The surface this binder covers is a patch of strands and adjoining loops, together with the C-terminal tail, on Sm protein F from a fungus (Fungi incertae sedis). The binder is an antibody Fv with a heavy chain (HC) and a light chain (LC).

Target sequence: MAGGIVAINPKPFLESNKGKALLVKLKWGQEYKGLLQSFDSYMNILLANAEEYMDGNSCGMLGEVLIRCNNVLYIREIDENLMEE

Starting design: VH: DVQLQESGPSLVKPSQTLSLTCSVTGDPRRARAWSWIRKFPGNRLEYMGYVTYRGRTNYNPSLKSRISITRDTSKNQYYLDLNSVTTEDTATYYCANRSLDYWGQGTLVTVSA VL: DIVLTQSPATLSVTPGNSVSLSCRASQSIGGLLHWYQQKSHESPRLLIKFADRLESGIPSRFSGSGSGTDFTLSINSVETEDFGMYFCQQLLTNPRTFGGGTKLEIK

Predicted complex (target, then binder):
Amino acid sequence: MAGGIVAINPKPFLESNKGKALLVKLKWGQEYKGLLQSFDSYMNILLANAEEYMDGNSCGMLGEVLIRCNNVLYIREIDENLMEE
Amino acid sequence: DVQLQESGPSLVKPSQTLSLTCSVTGDPRRARAWSWIRKFPGNRLEYMGYVTYRGRTNYNPSLKSRISITRDTSKNQYYLDLNSVTTEDTATYYCANRSLDYWGQGTLVTVSA
Amino acid sequence: DIVLTQSPATLSVTPGNSVSLSCRASQSIGGLLHWYQQKSHESPRLLIKFADRLESGIPSRFSGSGSGTDFTLSINSVETEDFGMYFCQQLLTNPRTFGGGTKLEIK
């Protein structure tokens, strides 16, 4: 069944990816690539070494970035070594 | 297998520019970022910075006025230039990937009159 | 910059005994800390990622623990091949600073 995904509990994903590089896509088009530093029970996300991207282009290093869960479109794991892909 | 090899002069005079090359082989994925790290006498490590495949850089602020990291993606080579060196820049210089799980063997550069 | 203080500077151990190496950060870094080993005439080797995740190919006698400011690398039953330098590195801020190292040597 293609594309049929039941609602996924994001907490196990975030727990398994603590410290790892993530891409966090916002509903408004921004992407943040950084290391998952922490998250809370509301799935707000703190990234370290975070870099902002718009349309695939870097907009600069931001350091630590707190992302409110209500702004998140999706999250996926990335390879820190391949961030410009 | 990813292989990294540093090359360049082993002796540089004070006030000159230290220039090193990192040659990368065995990496079929070209969109990587590469770092330079140095180890001083006395075993202190210093992260110097990185350059991405597309040429973006991130430098240690303590070196920002003197450092330049560049690349030639056609040769899969990455270059370190450190200007205005002093004897305090004497160190073993390593290139590595951004996550530091692959390192070159290192090259000792001595800065001496 | 975040300062990492490693202690002791030198640790002498008889092979077969267990040891613990300390790394203390000047501010909380969560779990964003790596451990490296460097033997004589070799390049650094990544041992532990993110405080406690053993890198592939590293013997299970190595383990890491800690969070926040205090971190420990443990070596259970030290082998002769384990002697050398050990460094911690923080990943929270750029530059990703290293600790001053601990030399593990034969007693």

All structures and outcomes here come from computation, with nothing measured at the bench. Numbering is sequential along each chain, and binder residues carry HC or LC. Each mutant is made from and compared with the baseline, the best design so far.

What happens when HC R32L and HC R54E are made together?

Result: The pair is predicted to be very harmful. In the baseline, HC Arg32 rests against target Leu82 and HC Arg54 hydrogen-bonds with target Glu84, whereas the mutant cannot be placed reliably. A glutamate beside Glu84 may be repelled, but neither mutation is tested alone.

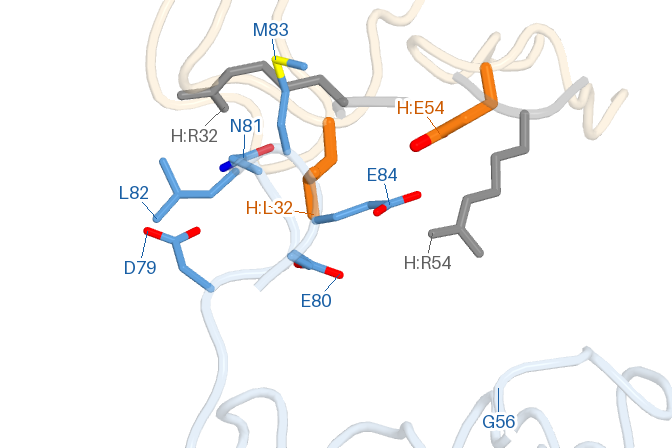
HC R32L and R54E near target Leu82 and Glu84, with old side chains gray, new ones orange and target residues blue. Here and below, any dashes link polar atoms that lie close in one sampled model; only those that persist from model to model count as bonds in the text.

How does HC R98H, in CDR-H3, fare?

Result: This mutant is far less likely to bind, by the model. HC Arg98 forms a salt bridge with target Glu80 and a backbone hydrogen bond to target Asn81. The mutant's contacts are uncertain, but a shorter, mostly neutral histidine probably cannot keep the bridge.

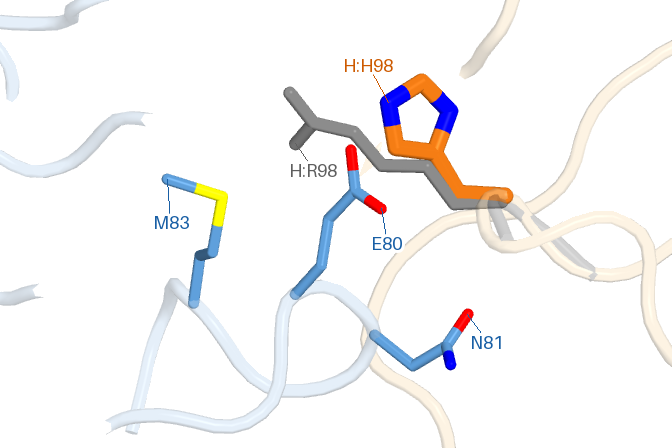
HC R98H, laid onto the earlier design's pose, with target Glu80, Asn81 and Met83.

What does LC F50Q do in CDR-L2?

Result: It is computed to be unfavorable. The ring of LC Phe50 lies against target Gly19 and Lys20. With glutamine, no dependable binding arrangement emerges, so losing the ring's packing is only a possible cause in this background.

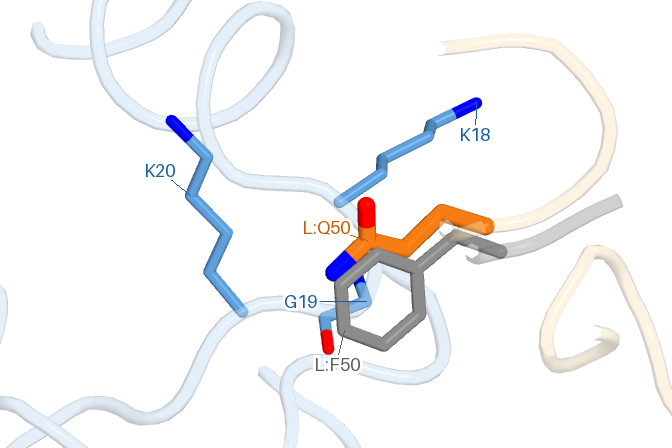
LC F50Q beside target Lys18, Gly19 and Lys20.

What follows from LC L91M in CDR-L3?

Result: The mutation is predicted to be very harmful. LC Leu91 hydrogen-bonds to target Asn49 through its backbone, and the mutant's placement is unresolved. Methionine offers the same backbone, so that contact does not explain the outcome.

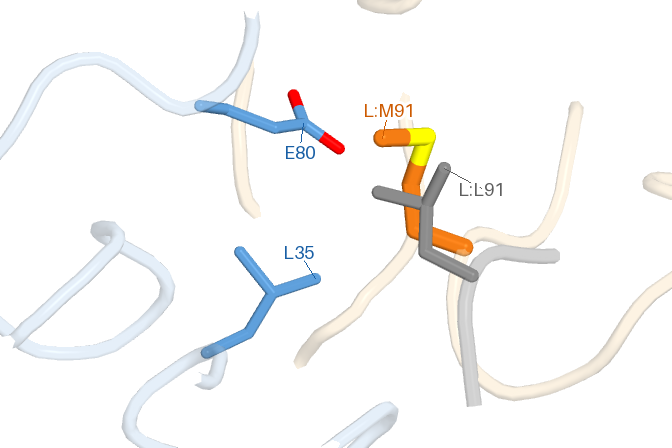
LC L91M with target Leu35 and Glu80.

What if HC A33P accompanies LC L91M?

Result: Together they are computed to be strongly unfavorable, and no trustworthy complex emerges. HC Ala33 shares a backbone-to-backbone hydrogen bond with target Asn81. Proline lacks an amide hydrogen and might disrupt it, although LC L91M alone could account for the decline.

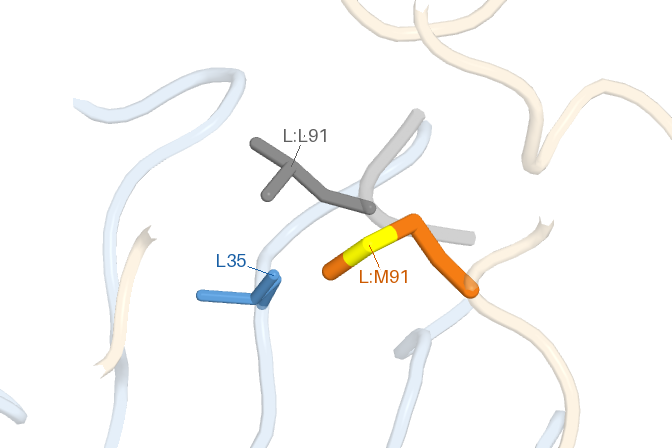
LC L91M next to target Leu35.

How does HC R56F, in CDR-H2, compare?

Result: By the model, binding becomes less likely. HC Arg56 makes salt bridges with target Glu51 and Glu84 and touches target Ser58. Where phenylalanine would sit is unclear, but an uncharged ring presumably suits these acidic neighbors poorly.

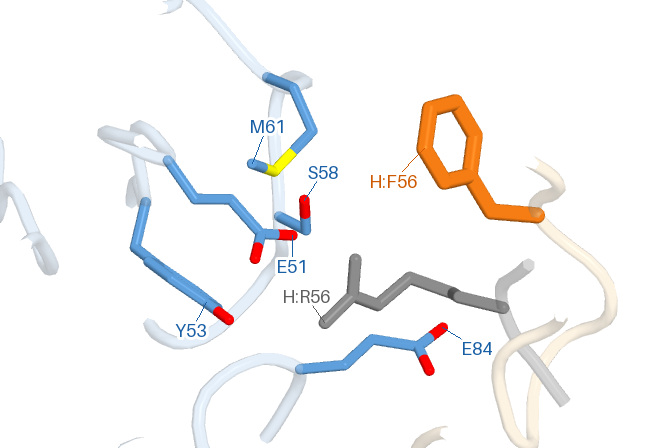
HC R56F among target Glu51, Tyr53, Ser58 and Glu84.

What is the effect of HC Y50T in the same loop?

Result: It is predicted to be harmful. HC Tyr50 only grazes target Met61, and the mutant has no reliable placement, so direct contacts explain little. The ring may instead support the surrounding binder loops.

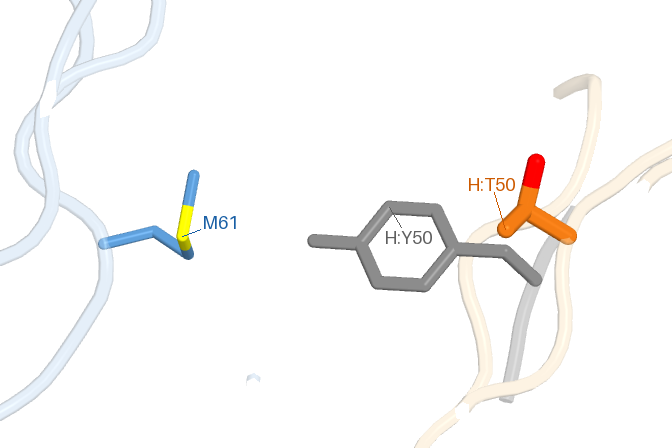
HC Y50T near target Met61.

What comes of HC A33I in CDR-H1?

Result: It is computed to be favorable and becomes the baseline. Isoleucine keeps alanine's backbone hydrogen bond with target Asn81 and adds packing against Asn81 and Met83, suggesting that it fills spare room. Elsewhere, HC Arg98 gains a hydrogen bond to target Asn49 and LC Arg53 reaches target Ser16 and Lys20, while HC Arg56 stops packing against target Glu84.

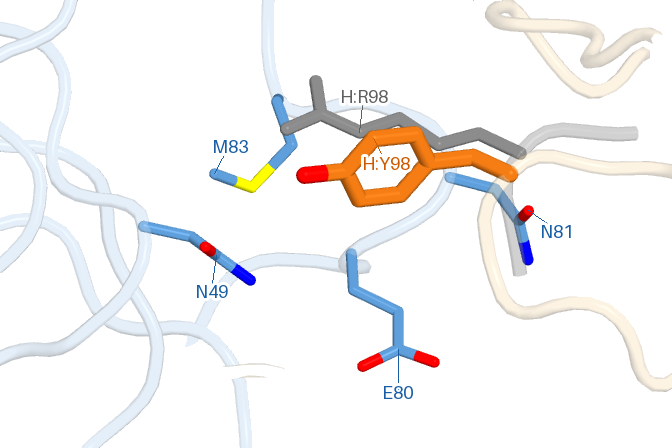
HC R98Y with target Asn49, Glu80, Asn81 and Met83.

That comparison is preceded by another on the starting design: how does HC R98Y fare there?

Result: It is computed to be strongly unfavorable and is not carried forward. The mutant's contacts are unresolved, but tyrosine cannot reproduce the salt bridge from HC Arg98 to target Glu80. As with histidine, the likely loss is arginine's charge and reach.

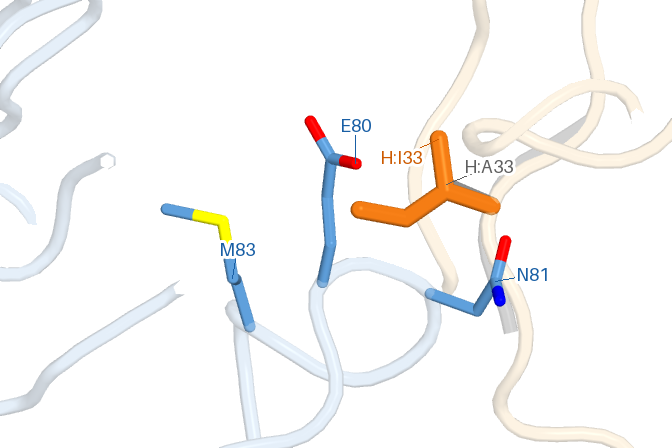
HC A33I with target Glu80, Asn81 and Met83.

With HC Ile33 in the baseline, what does HC S99T do in CDR-H3?

Result: The mutation is predicted to be helpful and is kept. Threonine preserves serine's backbone and side-chain hydrogen bonds to target Asn81 and also packs against it. The extra methyl group probably tightens the fit while the hydroxyl stays available.

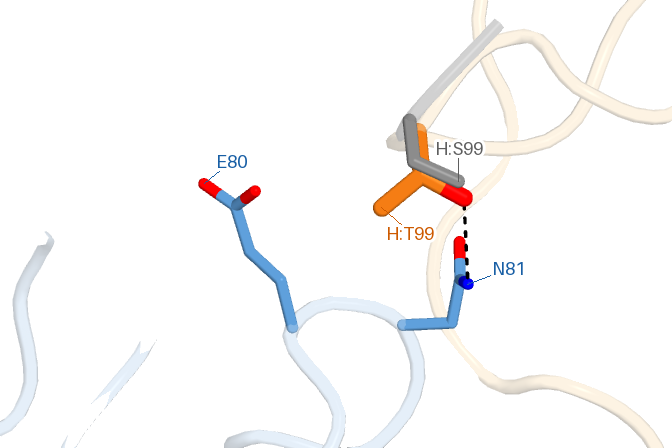
HC S99T beside target Glu80 and Asn81.

What happens with HC I33A, which restores alanine?

Result: The mutant is much less likely to bind, by the model, so isoleucine stays. The backbone bond to target Asn81 survives, but the packing against it disappears. Hydrogen bonds from HC Arg54, Arg56 and Arg98 to target Gly56, Tyr53 and Asn49, respectively, also go, suggesting that the larger side chain steadies the wider interface.

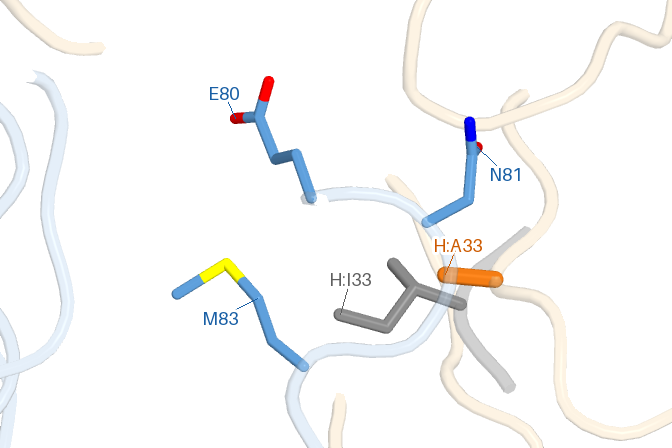
HC I33A near target Glu80, Asn81 and Met83.

How do HC W34L and LC F50Q fare together?

Result: The pair is computed to be favorable, and both enter the baseline. HC position 34 makes no lasting target contact before or after. LC Gln50 touches target Gly19 and hydrogen-bonds to its backbone, giving up phenylalanine's contact with target Lys20. HC Arg29 now meets target Leu82, while target Asn81 loses its backbone bond with HC Ile33 and its packing with HC Arg98. LC F50Q alone is unfavorable on the starting design, so context appears to matter, and neither mutation can take the credit.

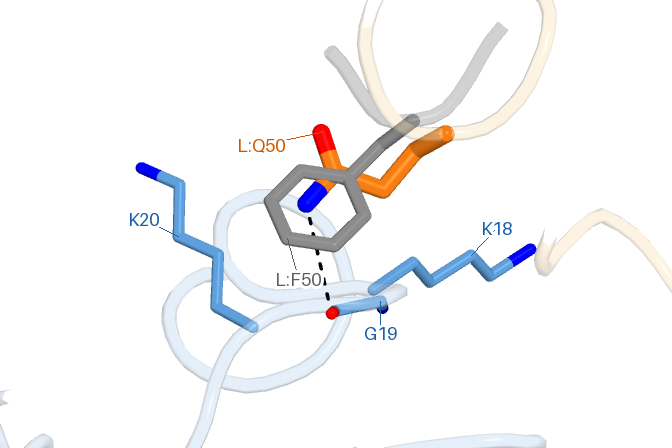
LC F50Q with target Lys18, Gly19 and Lys20.

What does LC L92K change in CDR-L3?

Result: This mutant is more likely to bind, by the model, and is carried forward. Leucine simply rests against target Glu64, whereas lysine forms a salt bridge with it and adds a backbone-to-backbone hydrogen bond with target Asn49. Matching the glutamate's charge is a plausible reason for the gain.

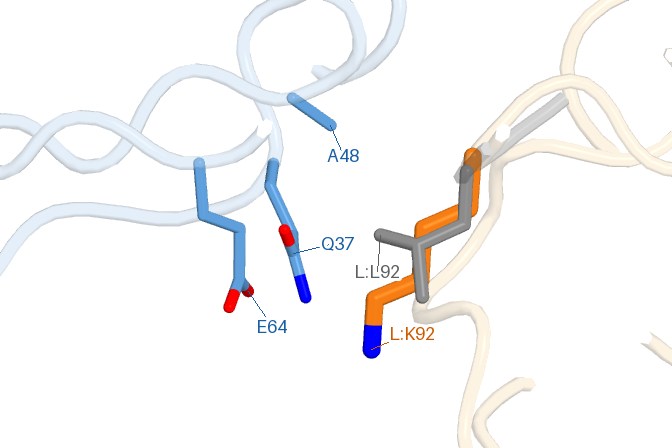
LC L92K among target Gln37, Ala48 and Glu64.

What about LC L91F next door?

Result: It is predicted to be very harmful. Both leucine and phenylalanine contact target Leu35, but the heavy chain's contacts shift. HC Tyr50 and Tyr53 gain hydrogen bonds to the target's tail, while HC Arg29, Arg32 and Thr52 lose interactions with target Leu82, Glu85 and Glu84, respectively. The bulky ring may nudge the binder out of position.

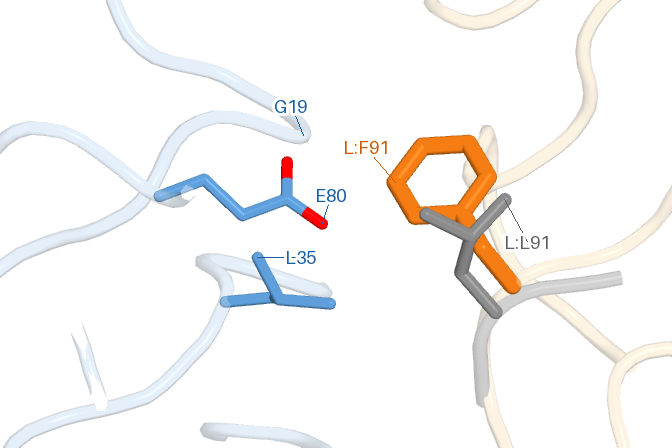
LC L91F with target Gly19, Leu35 and Glu80.

How does LC T93F turn out?

Result: The mutation is computed to be unfavorable. Either side chain only brushes target Asn49, so the effect looks indirect. HC Arg98 gains a salt bridge with target Glu80, but LC Lys92 loses its backbone bond with target Asn49 and LC Leu32 its packing against target Gln37.

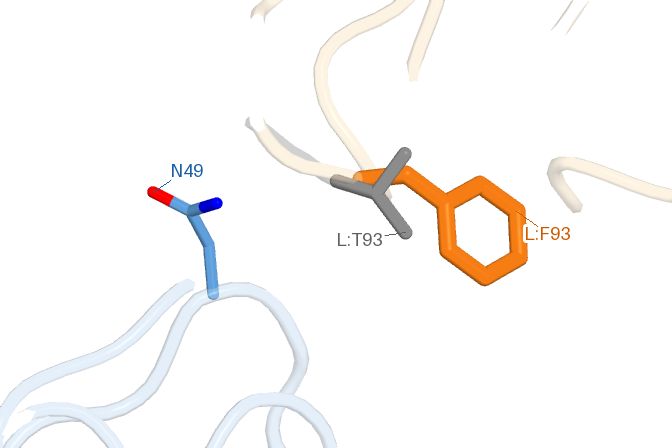
LC T93F beside target Asn49.

What is the effect of LC R96K, also in CDR-L3?

Result: By the model, binding is far less likely. LC Arg96 hydrogen-bonds to target Asn49 and forms a salt bridge with target Glu80, whereas lysine merely skims Asn49. HC Thr52 and Arg54 lose hydrogen bonds too. The charge is unchanged, so arginine's reach and broad guanidinium group probably matter.

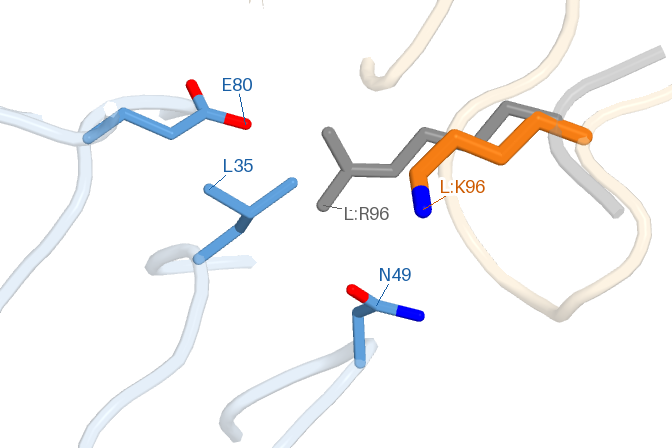
LC R96K near target Leu35, Asn49 and Glu80.

What comes of LC L91I?

Result: It is predicted to be harmless but brings no clear gain, and the baseline keeps leucine. Isoleucine lies against target Leu35 as leucine does, and LC Lys92 adds packing against target Glu64. Taken with methionine and phenylalanine, this suggests a site suited to a branched aliphatic side chain of leucine's size.

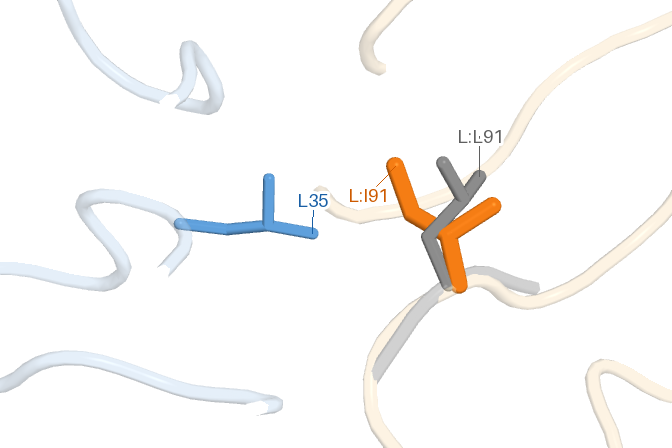
LC L91I next to target Leu35.

The best design carries HC A33I, W34L and S99T with LC F50Q and L92K. By the model, it is far more likely to bind than the start, and its interface is predicted with confidence.

Final design: VH: DVQLQESGPSLVKPSQTLSLTCSVTGDPRRARILSWIRKFPGNRLEYMGYVTYRGRTNYNPSLKSRISITRDTSKNQYYLDLNSVTTEDTATYYCANRTLDYWGQGTLVTVSA VL: DIVLTQSPATLSVTPGNSVSLSCRASQSIGGLLHWYQQKSHESPRLLIKQADRLESGIPSRFSGSGSGTDFTLSINSVETEDFGMYFCQQLKTNPRTFGGGTKLEIK

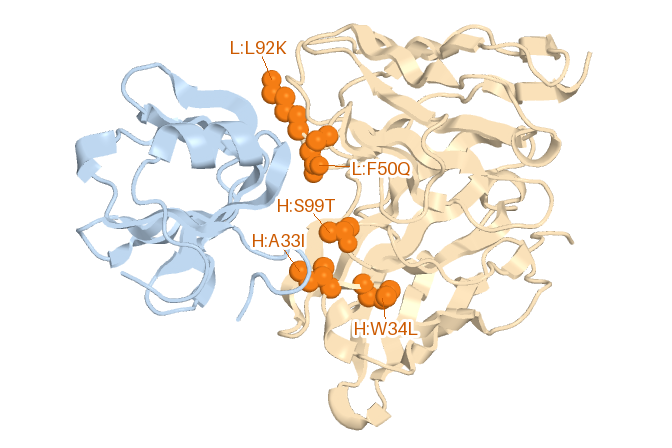
The whole final complex, with the target pale blue, the binder pale orange and side chains that differ from the start as orange spheres.

What does this target want from a binder?

The predictions favor positive side chains facing its glutamates: HC Arg56 at target Glu51 and Glu84, HC Arg98 and LC Arg96 at target Glu80, and LC Lys92 at target Glu64. Around target Asn81 they favor the close packing of HC Ile33 and HC Thr99, with the threonine hydroxyl supplying a hydrogen bond. Against target Leu35, LC position 91 does best with leucine or isoleucine. HC Arg32, Thr52 and Arg54 hold the target's tail in the modelled complex, and HC Leu34 and LC Gln50 are supported only as a pair.

The predictions argue against replacing the interface arginines, even with lysine at LC position 96. They also disfavor alanine at HC position 33, threonine at HC position 50, methionine or phenylalanine at LC position 91, and phenylalanine at LC position 93.